The starting design is a 119-residue nanobody (VHH) directed at the RQC P-site tRNA stabilizing factor from the Terrabacteria group.

Target sequence: MRVDKFLKVSRLIKRRTVANDAADAGRISVNGRVVKASYDVKIGDVIEIAFGGKTVQARVLSLDESPRKENAGEMYELL

Starting design: QWQLVESGGGLVQAGGSLRLSCTASGFADPVDIFGWYRQTAGNEREWVAFIFDSGIAIYADSVKGRFTISRDNAKNTVYLQMNSLKPEDTAVYYCAADDWSLRNDALYWGQGTPVTVSS

Predicted structure:
Amino acid sequence: MRVDKFLKVSRLIKRRTVANDAADAGRISVNGRVVKASYDVKIGDVIEIAFGGKTVQARVLSLDESPRKENAGEMYELL
Amino acid sequence: QWQLVESGGGLVQAGGSLRLSCTASGFADPVDIFGWYRQTAGNEREWVAFIFDSGIAIYADSVKGRFTISRDNAKNTVYLQMNSLKPEDTAVYYCAADDWSLRNDALYWGQGTPVTVSS
Repeated sequence: MRVDKFLKVSRLIKRRTVANDAADAGRISVNGRVVKASYDVKIGDVIEIAFGGKTVQARVLSLDESPRKENAGEMYELL
Repeated sequence: QWQLVESGGGLVQAGGSLRLSCTASGFADPVDIFGWYRQTAGNEREWVAFIFDSGIAIYADSVKGRFTISRDNAKNTVYLQMNSLKPEDTAVYYCAADDWSLRNDALYWGQGTPVTVSS
């Protein structure tokens, strides 16, 4: 699953265009490396989103492409 | 041209509450991430909280359980509800925004709103 799709589907980010733009701006890293929006995330990957010298870290727990709204937040664990 | 306008700062006694607001204008869409930072004299800006366009919020340990960040995407406005205020919360509070559609490295800052918590 592409990282931009994962962020949208998991509802960590509401709009997929926002997730895509974040990757293009160099704000998204996976396991410590900056990635493009097309990067395929794996279960256990740590996604890092940069904002103002701080990062949000989220571990990928599942790759359900069509989660229910109430279950989308279970796709990741905020660290 | 984009702009961040903060309001709601002031003087309050310890144990009191304040609600800060910040409205972003000049952006085509809701801001992707809002944040609040604070700064005391002679120190670097300290991260307080930030909130994604989804409403997912993350807090610094020093403010968890006392501060709540929220946003209104229709108004492109972020709020910081500060409860159980302590003298150590005294700082200039800055609204921050990141809009990734602009494809630059710059974080956008407001002018700051001073908060004083007296004992």

All structures and effects on binding described here are computed, not measured. Residues are numbered sequentially along each chain, without an antibody numbering scheme.

The nanobody's CDR2 lays F50, F52 and I58 against hydrophobic target strands carrying I49, F51, V56 and L78, while its D53 and S54 meet the target loop from L12 to R15. In CDR3, W100 sits between those strands and the target helix bearing V18 and A22, and D98 forms a salt bridge with target R27. Each variant is compared with the parent sequence, meaning the best design so far, and all changes are in the binder.

## Variant 1: S101→H

S101 in CDR3 only grazes target D21. Is S101→H predicted to be at least as good as the parent sequence?

Yes, it roughly matches the parent, which stays in place. Histidine also just brushes D21, and binder W100 loses touch with target I13. The larger side chain seems to find nothing new to hold.

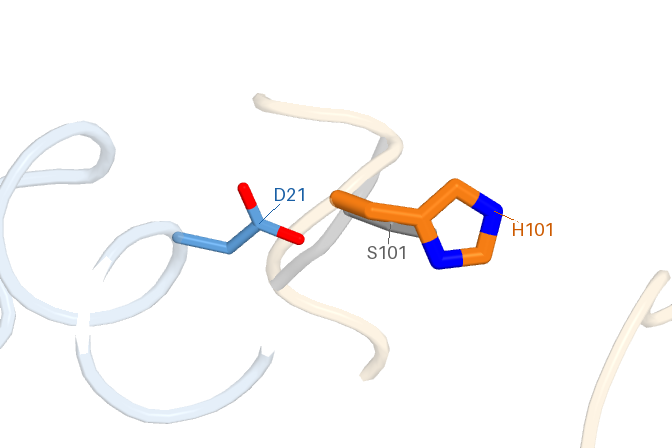
S101→H beside target D21, with the old side chain in gray, the new one in orange and target residues in blue. Each close-up shows one of several predicted models, with close polar atoms joined by dashes; the description keeps to bonds found in a majority of the models.

## Variant 2: A106→V

A106 in CDR3 makes marginal contact with target R27. Is A106→V expected to bind more tightly or more loosely?

Neither: predicted binding is about the same, and the change is not kept. Valine remains at the fringe of R27. Binder R103 trades its salt bridge with target D21 for contact with target A25, perhaps an even exchange.

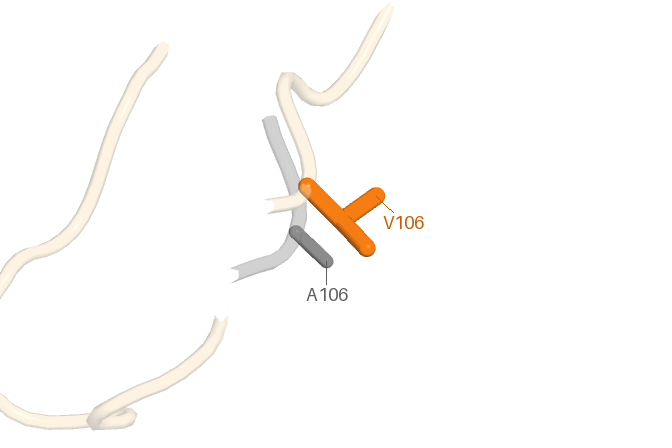
A106→V, with no target residue near enough to be drawn.

## Variant 3: D99→W and L107→I

In CDR3, D99 has no lasting target contact, while L107 rests against target F51 and G52. Could D99→W with L107→I weaken the interaction?

Unlikely: the pair is predicted to strengthen it, and this becomes the parent sequence. The backbone of W99 hydrogen-bonds to target R27, and I107 keeps only G52. Binder F52 and I58 gain contact with target F51, while CDR1 lets go of target R15 and V18. The loops may be settling differently, but this variant alone cannot credit either change.

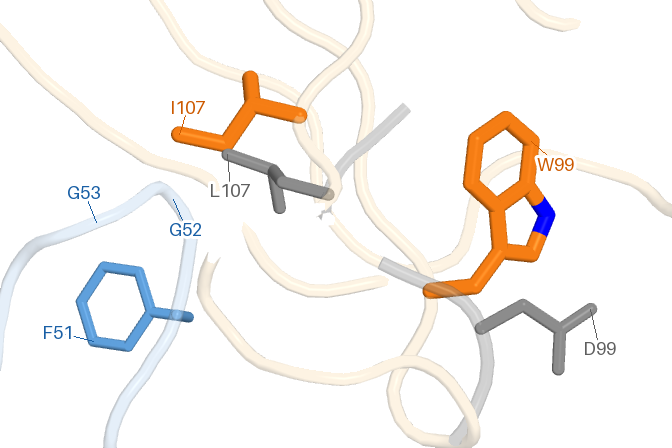
D99→W and L107→I, with target F51, G52 and G53.

## Variant 4: S54→G

S54 in CDR2 hydrogen-bonds to the backbone of target R11 and L12 and leans on K14. Does S54→G give better predicted affinity?

No, it is about equal, so the parent stands. Glycine only skims R11 and K14, while binder D53 gains contact with K14. The serine's hydrogen bonds apparently add little, perhaps because water can replace them.

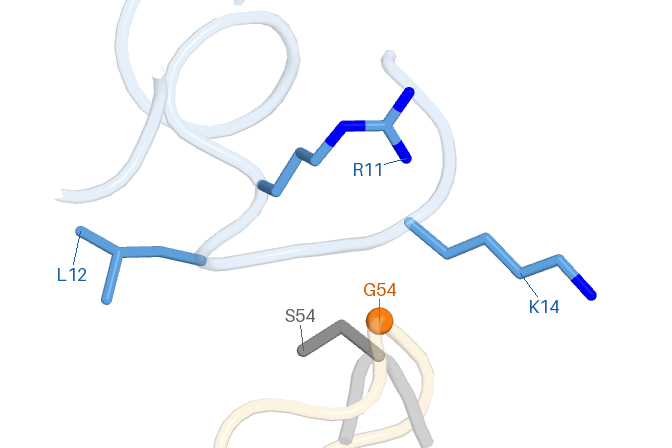
S54→G beside target R11, L12 and K14.

## Variant 5: W100→I

W100 nestles among target I13, V18, A22, I49 and F51, and its backbone bonds to R27. Would ordering W100→I be expected to give a better binder?

No, the prediction is a worse one. Isoleucine retains V18, A22 and F51 but misses I13 and I49, and binder positions 100 and 102 lose their backbone bonds to R27. It is hydrophobic, but probably too small to span this pocket.

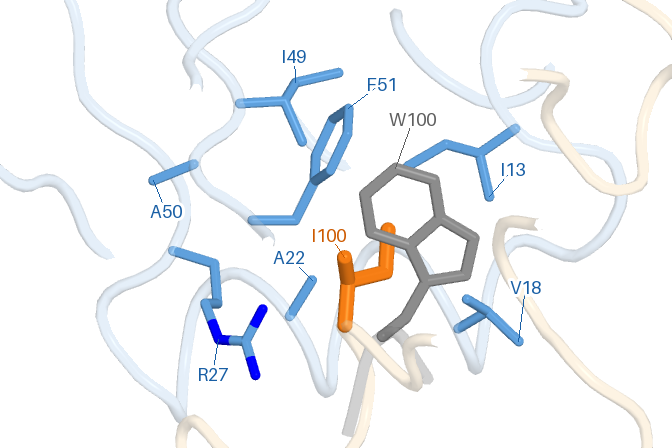
W100→I among target I13, V18, A22, R27, I49 and F51.

## Variant 6: I107→L

I107 in CDR3 lies against target G52. Is I107→L, which restores the starting residue, worth synthesizing for tighter binding?

Likely so: it is predicted to bind better and becomes the parent sequence. Leucine touches the same glycine and binder S54 gains target I13, which hardly explains the preference. This sequence differs from the start only by D99→W, so that change is favorable on its own.

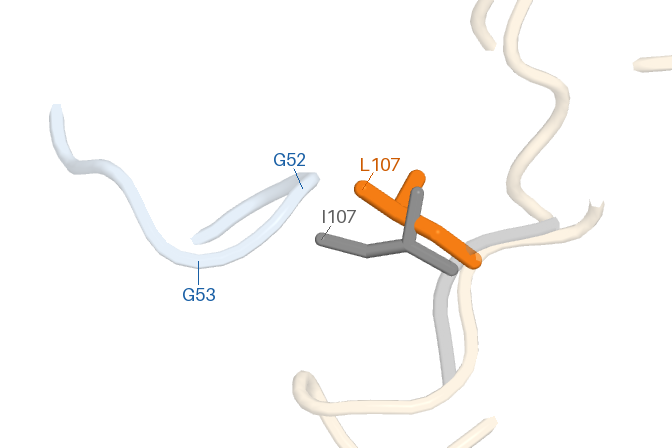
I107→L beside target G52 and G53.

## Variant 7: D98→Y

D98 in CDR3 forms a salt bridge with target R27 and a hydrogen bond to the backbone of G52. Does D98→Y at least equal the parent in predicted binding?

No, it falls short. Tyrosine reaches target F51 but gives up those polar links, and binder Y37 also loses its bond to G52. New contacts with target K14 and R15 do not compensate, which suggests that an acid beside R27 matters.

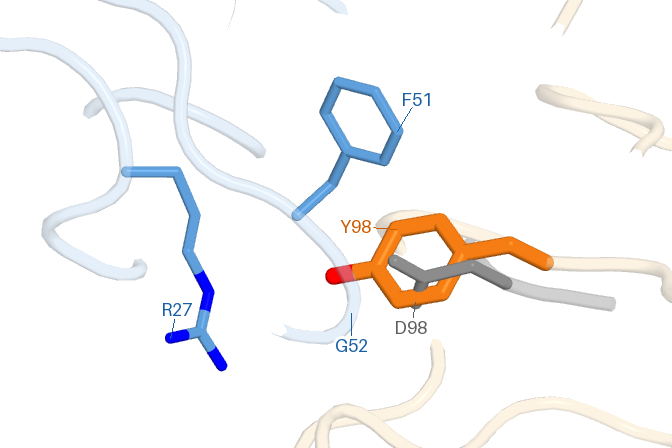
D98→Y with target R27, F51 and G52.

## Variant 8: R103→W

R103 in CDR3 hydrogen-bonds through its backbone to target R27. Should R103→W bind more tightly or more loosely than the parent?

Far more loosely, by prediction. The variant cannot be placed reliably on the target, so there are no new contacts to read. A backbone bond need not depend on the side chain, but the bulky ring may disturb the loop, or the positive charge may be missed near the target's acidic D21 and D24.

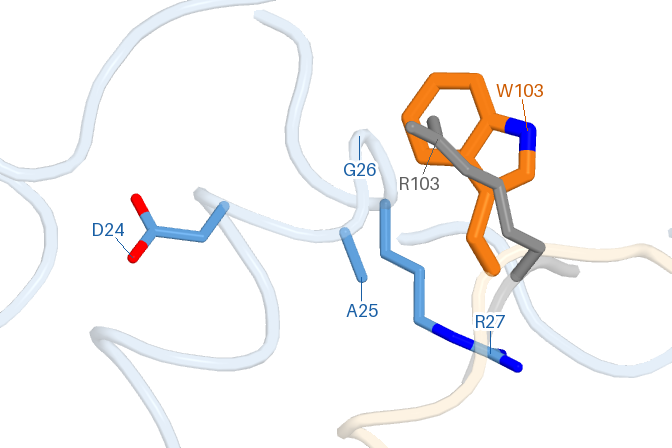
R103→W with target D24, A25, G26 and R27.

## Variant 9: D53→P

D53 in CDR2 has only a glancing contact with target K14. Could D53→P weaken the interaction?

Yes, it is predicted to weaken it greatly, and no dependable binding arrangement emerges. Aspartate may support the CDR2 turn or complement the target's basic K14 and R15. Proline would both constrain the backbone and remove the charge.

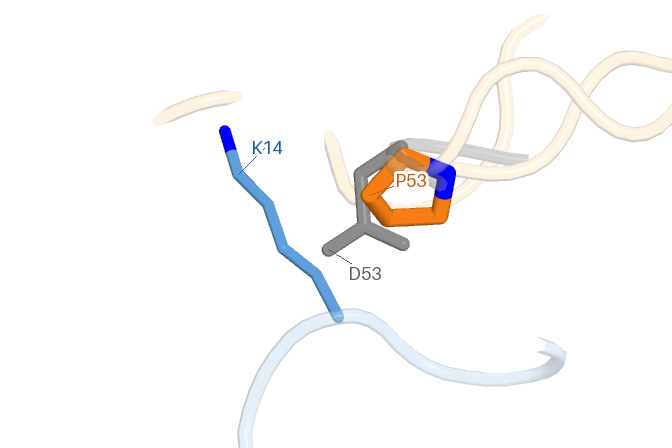
D53→P near target K14, with the variant laid onto the parent's pose.

## Variant 10: I33→W

I33 in CDR1 sits against target F51. Does I33→W improve on the parent's predicted affinity?

No, the computed affinity is poorer. Tryptophan still meets F51, and binder D32 gains target R15 and V18. However, binder D98 loses its bond to target G52, and binder W99 and W100 lose theirs to target R27. The large ring probably crowds the neighboring CDR3.

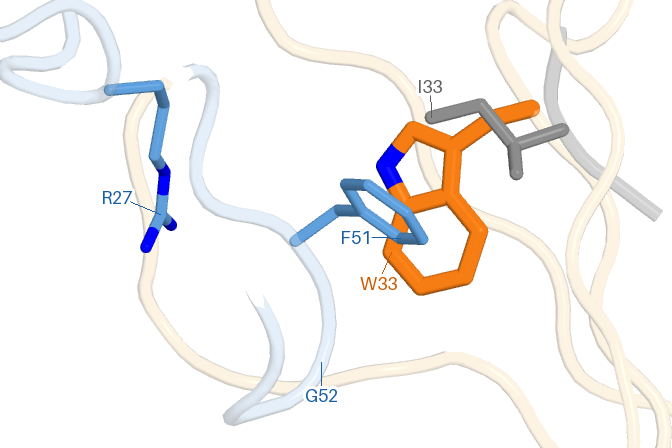
I33→W with target R27, F51 and G52.

## Variant 11: S54→D and D98→G

Binder S54 bonds to the backbone of target R11 and L12 and touches I13, while binder D98 holds target R27 and G52. Would S54→D with D98→G make a better binder?

No, it is predicted to make a worse one. D54 forms a salt bridge with R11 and touches target K14, but G98 merely brushes target F51. Losing the acid at 98 is a plausible cause, as with D98→Y, though these changes were not tested separately.

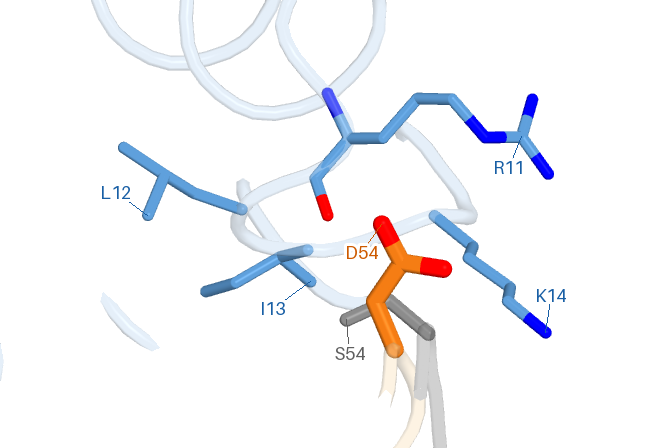
S54→D beside target R11, L12, I13 and K14.

## Variant 12: W100→Q

W100 fills the space among target I13, V18, A22 and I49, with its backbone bonded to R27. Is W100→Q worth making if the goal is tighter binding?

No, it is expected to bind worse. Glutamine finds no stable contact, the nanobody shifts, and its W99 loses the bond to R27. Together with W100→I, this suggests that the pocket needs both bulk and hydrophobic surface.

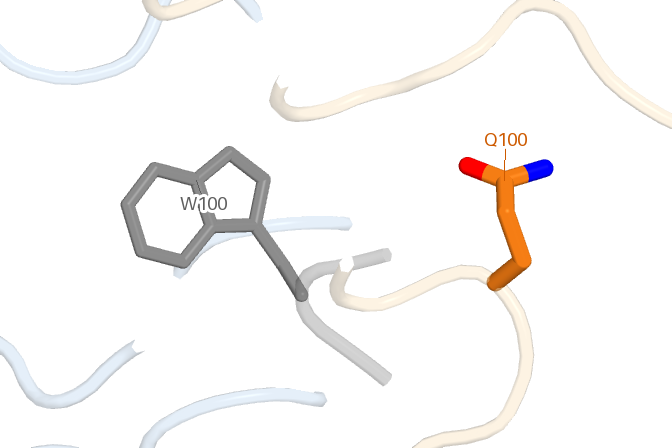
W100→Q, with the parent laid onto the new pose and no target residue near enough to be drawn.

## Variant 13: D32→A and I33→L

In CDR1, D32 lightly touches target V18, and I33 rests on target F51. Does D32→A with I33→L reach the standard set by the parent?

No, predicted binding falls far short, and the modelled complex is too uncertain to interpret. The lost charge or the altered branching could unsettle CDR1, but their effects cannot be separated.

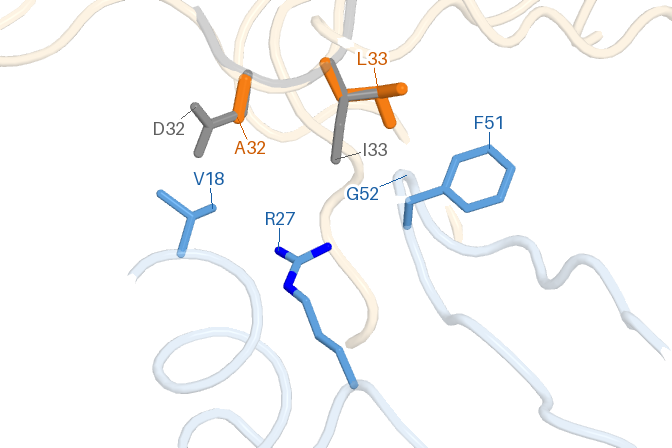
D32→A and I33→L laid onto the parent's pose, with target V18, R27, F51 and G52.

## Variant 14: D53→W

Binder D53 sits just within reach of target K14. Is D53→W expected to tighten or loosen binding?

It is predicted to loosen it severely, leaving no trustworthy placement on the target. Proline and tryptophan differ greatly yet fare alike, so aspartate itself probably supplies something, such as charge or turn geometry, that its sparse contacts do not reveal.

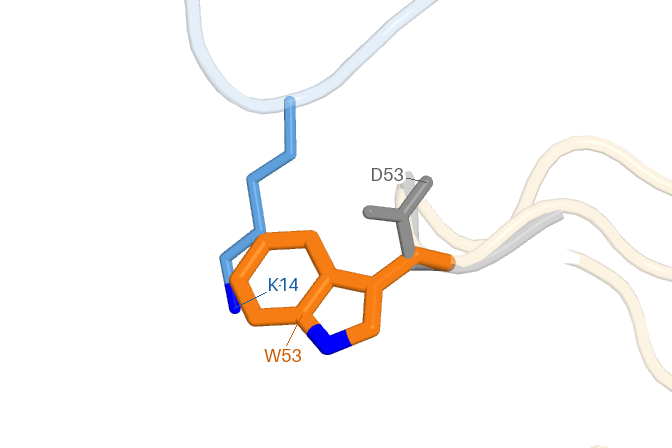
D53→W near target K14, with the variant laid onto the parent's pose.

## Variant 15: S101→R

S101 in CDR3 skims D21 and A25 on the target helix. Could S101→R weaken the interaction?

Unlikely: it is predicted to strengthen it, and the variant becomes the parent sequence. Arginine lies against D21. Its reach and positive charge plausibly suit this acidic spot better than serine or the mostly neutral histidine, although no salt bridge is modelled.

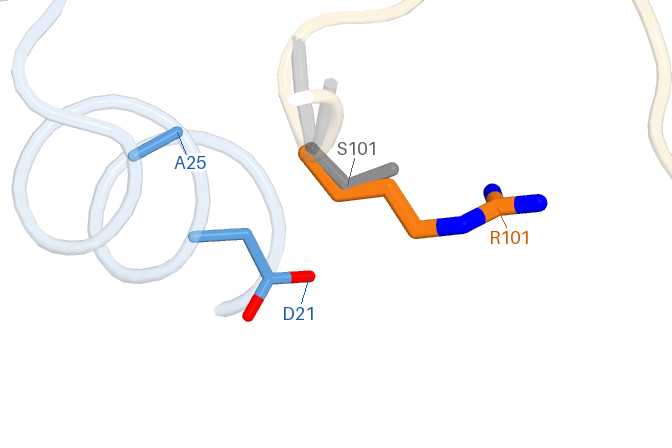
S101→R beside target D21 and A25.

## Variant 16: S54→G and I56→L

In CDR2, S54 bonds to the backbone of target R11 and L12 and touches I13 and K14, while I56 rests on target L12. Does S54→G with I56→L give better predicted affinity?

Yes, and both changes are carried forward. G54 only grazes the target loop, and L56 now meets target L78. Binder D53 gains target I13 and a bond to the K14 backbone, and binder F52 reaches target I49, though framework Y37 loses its bond to target G52. S54→G alone was neutral in an earlier parent, so the gain may come from leucine or from the pair reseating CDR2.

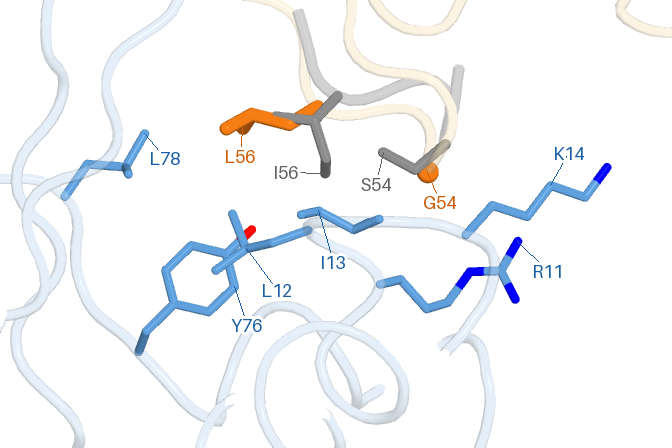
S54→G and I56→L with target R11 to K14, Y76 and L78.

## Variant 17: R101→D

R101 in CDR3 lies against target D21. Would ordering R101→D be expected to give a better binder?

No, it is predicted to be worse, and arginine stays. Aspartate makes only faint contact with target D21 and A25, and binder D105 loses target F51 and its bond to the G53 backbone. A short acid probably lacks arginine's reach and is repelled by D21.

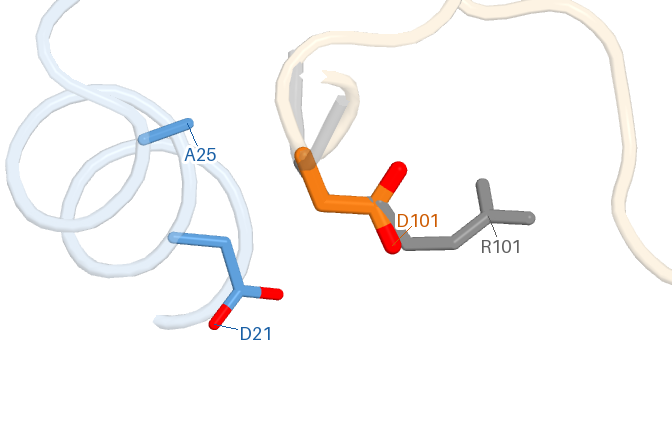
R101→D beside target D21 and A25.

## The best design and what the target wants

The best design is variant 16, which carries S54→G, I56→L, D99→W and S101→R. It is predicted to bind far better than the start, with a confidently modelled interface.

Final design: QWQLVESGGGLVQAGGSLRLSCTASGFADPVDIFGWYRQTAGNEREWVAFIFDGGLAIYADSVKGRFTISRDNAKNTVYLQMNSLKPEDTAVYYCAADWWRLRNDALYWGQGTPVTVSS

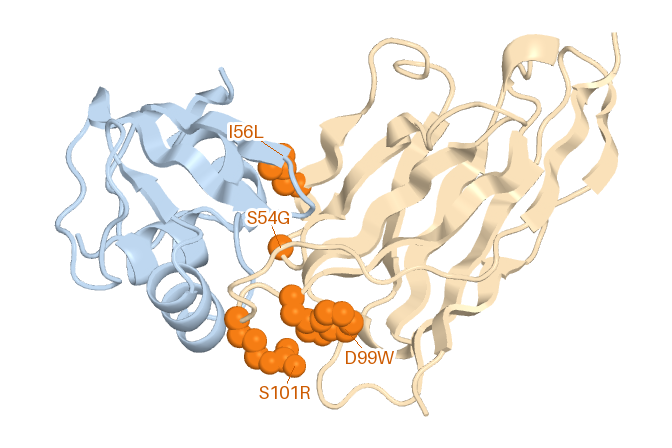
The whole final complex, with the target in pale blue, the binder in pale orange and side chains that differ from the start as orange spheres.

The predictions favor a CDR3 that fills the hydrophobic pocket and holds target R27. That means a large aromatic, tryptophan, at binder position 100, aspartate at 98 for the salt bridge, and a loop shape that offers R27 the backbone of 99, 100 and 102. Tryptophan at 99 may help set that shape. Arginine is preferred at 101, beside target D21, and leucine over isoleucine at 107.

Along the target strands, they favor a hydrophobic face: binder I33, F50, F52 and I58 around target F51, with L56, accompanied by G54, reaching target L78. Binder position 53 is best left as aspartate beside the target's basic loop.

The changes to avoid, by prediction, are a smaller or polar residue at 100, loss of the acid at 98, an acid at 101 and tryptophan at 33. The heaviest penalties come from proline or tryptophan at 53, tryptophan at 103, and D32→A combined with I33→L, so a side chain with little visible contact is not necessarily free to change.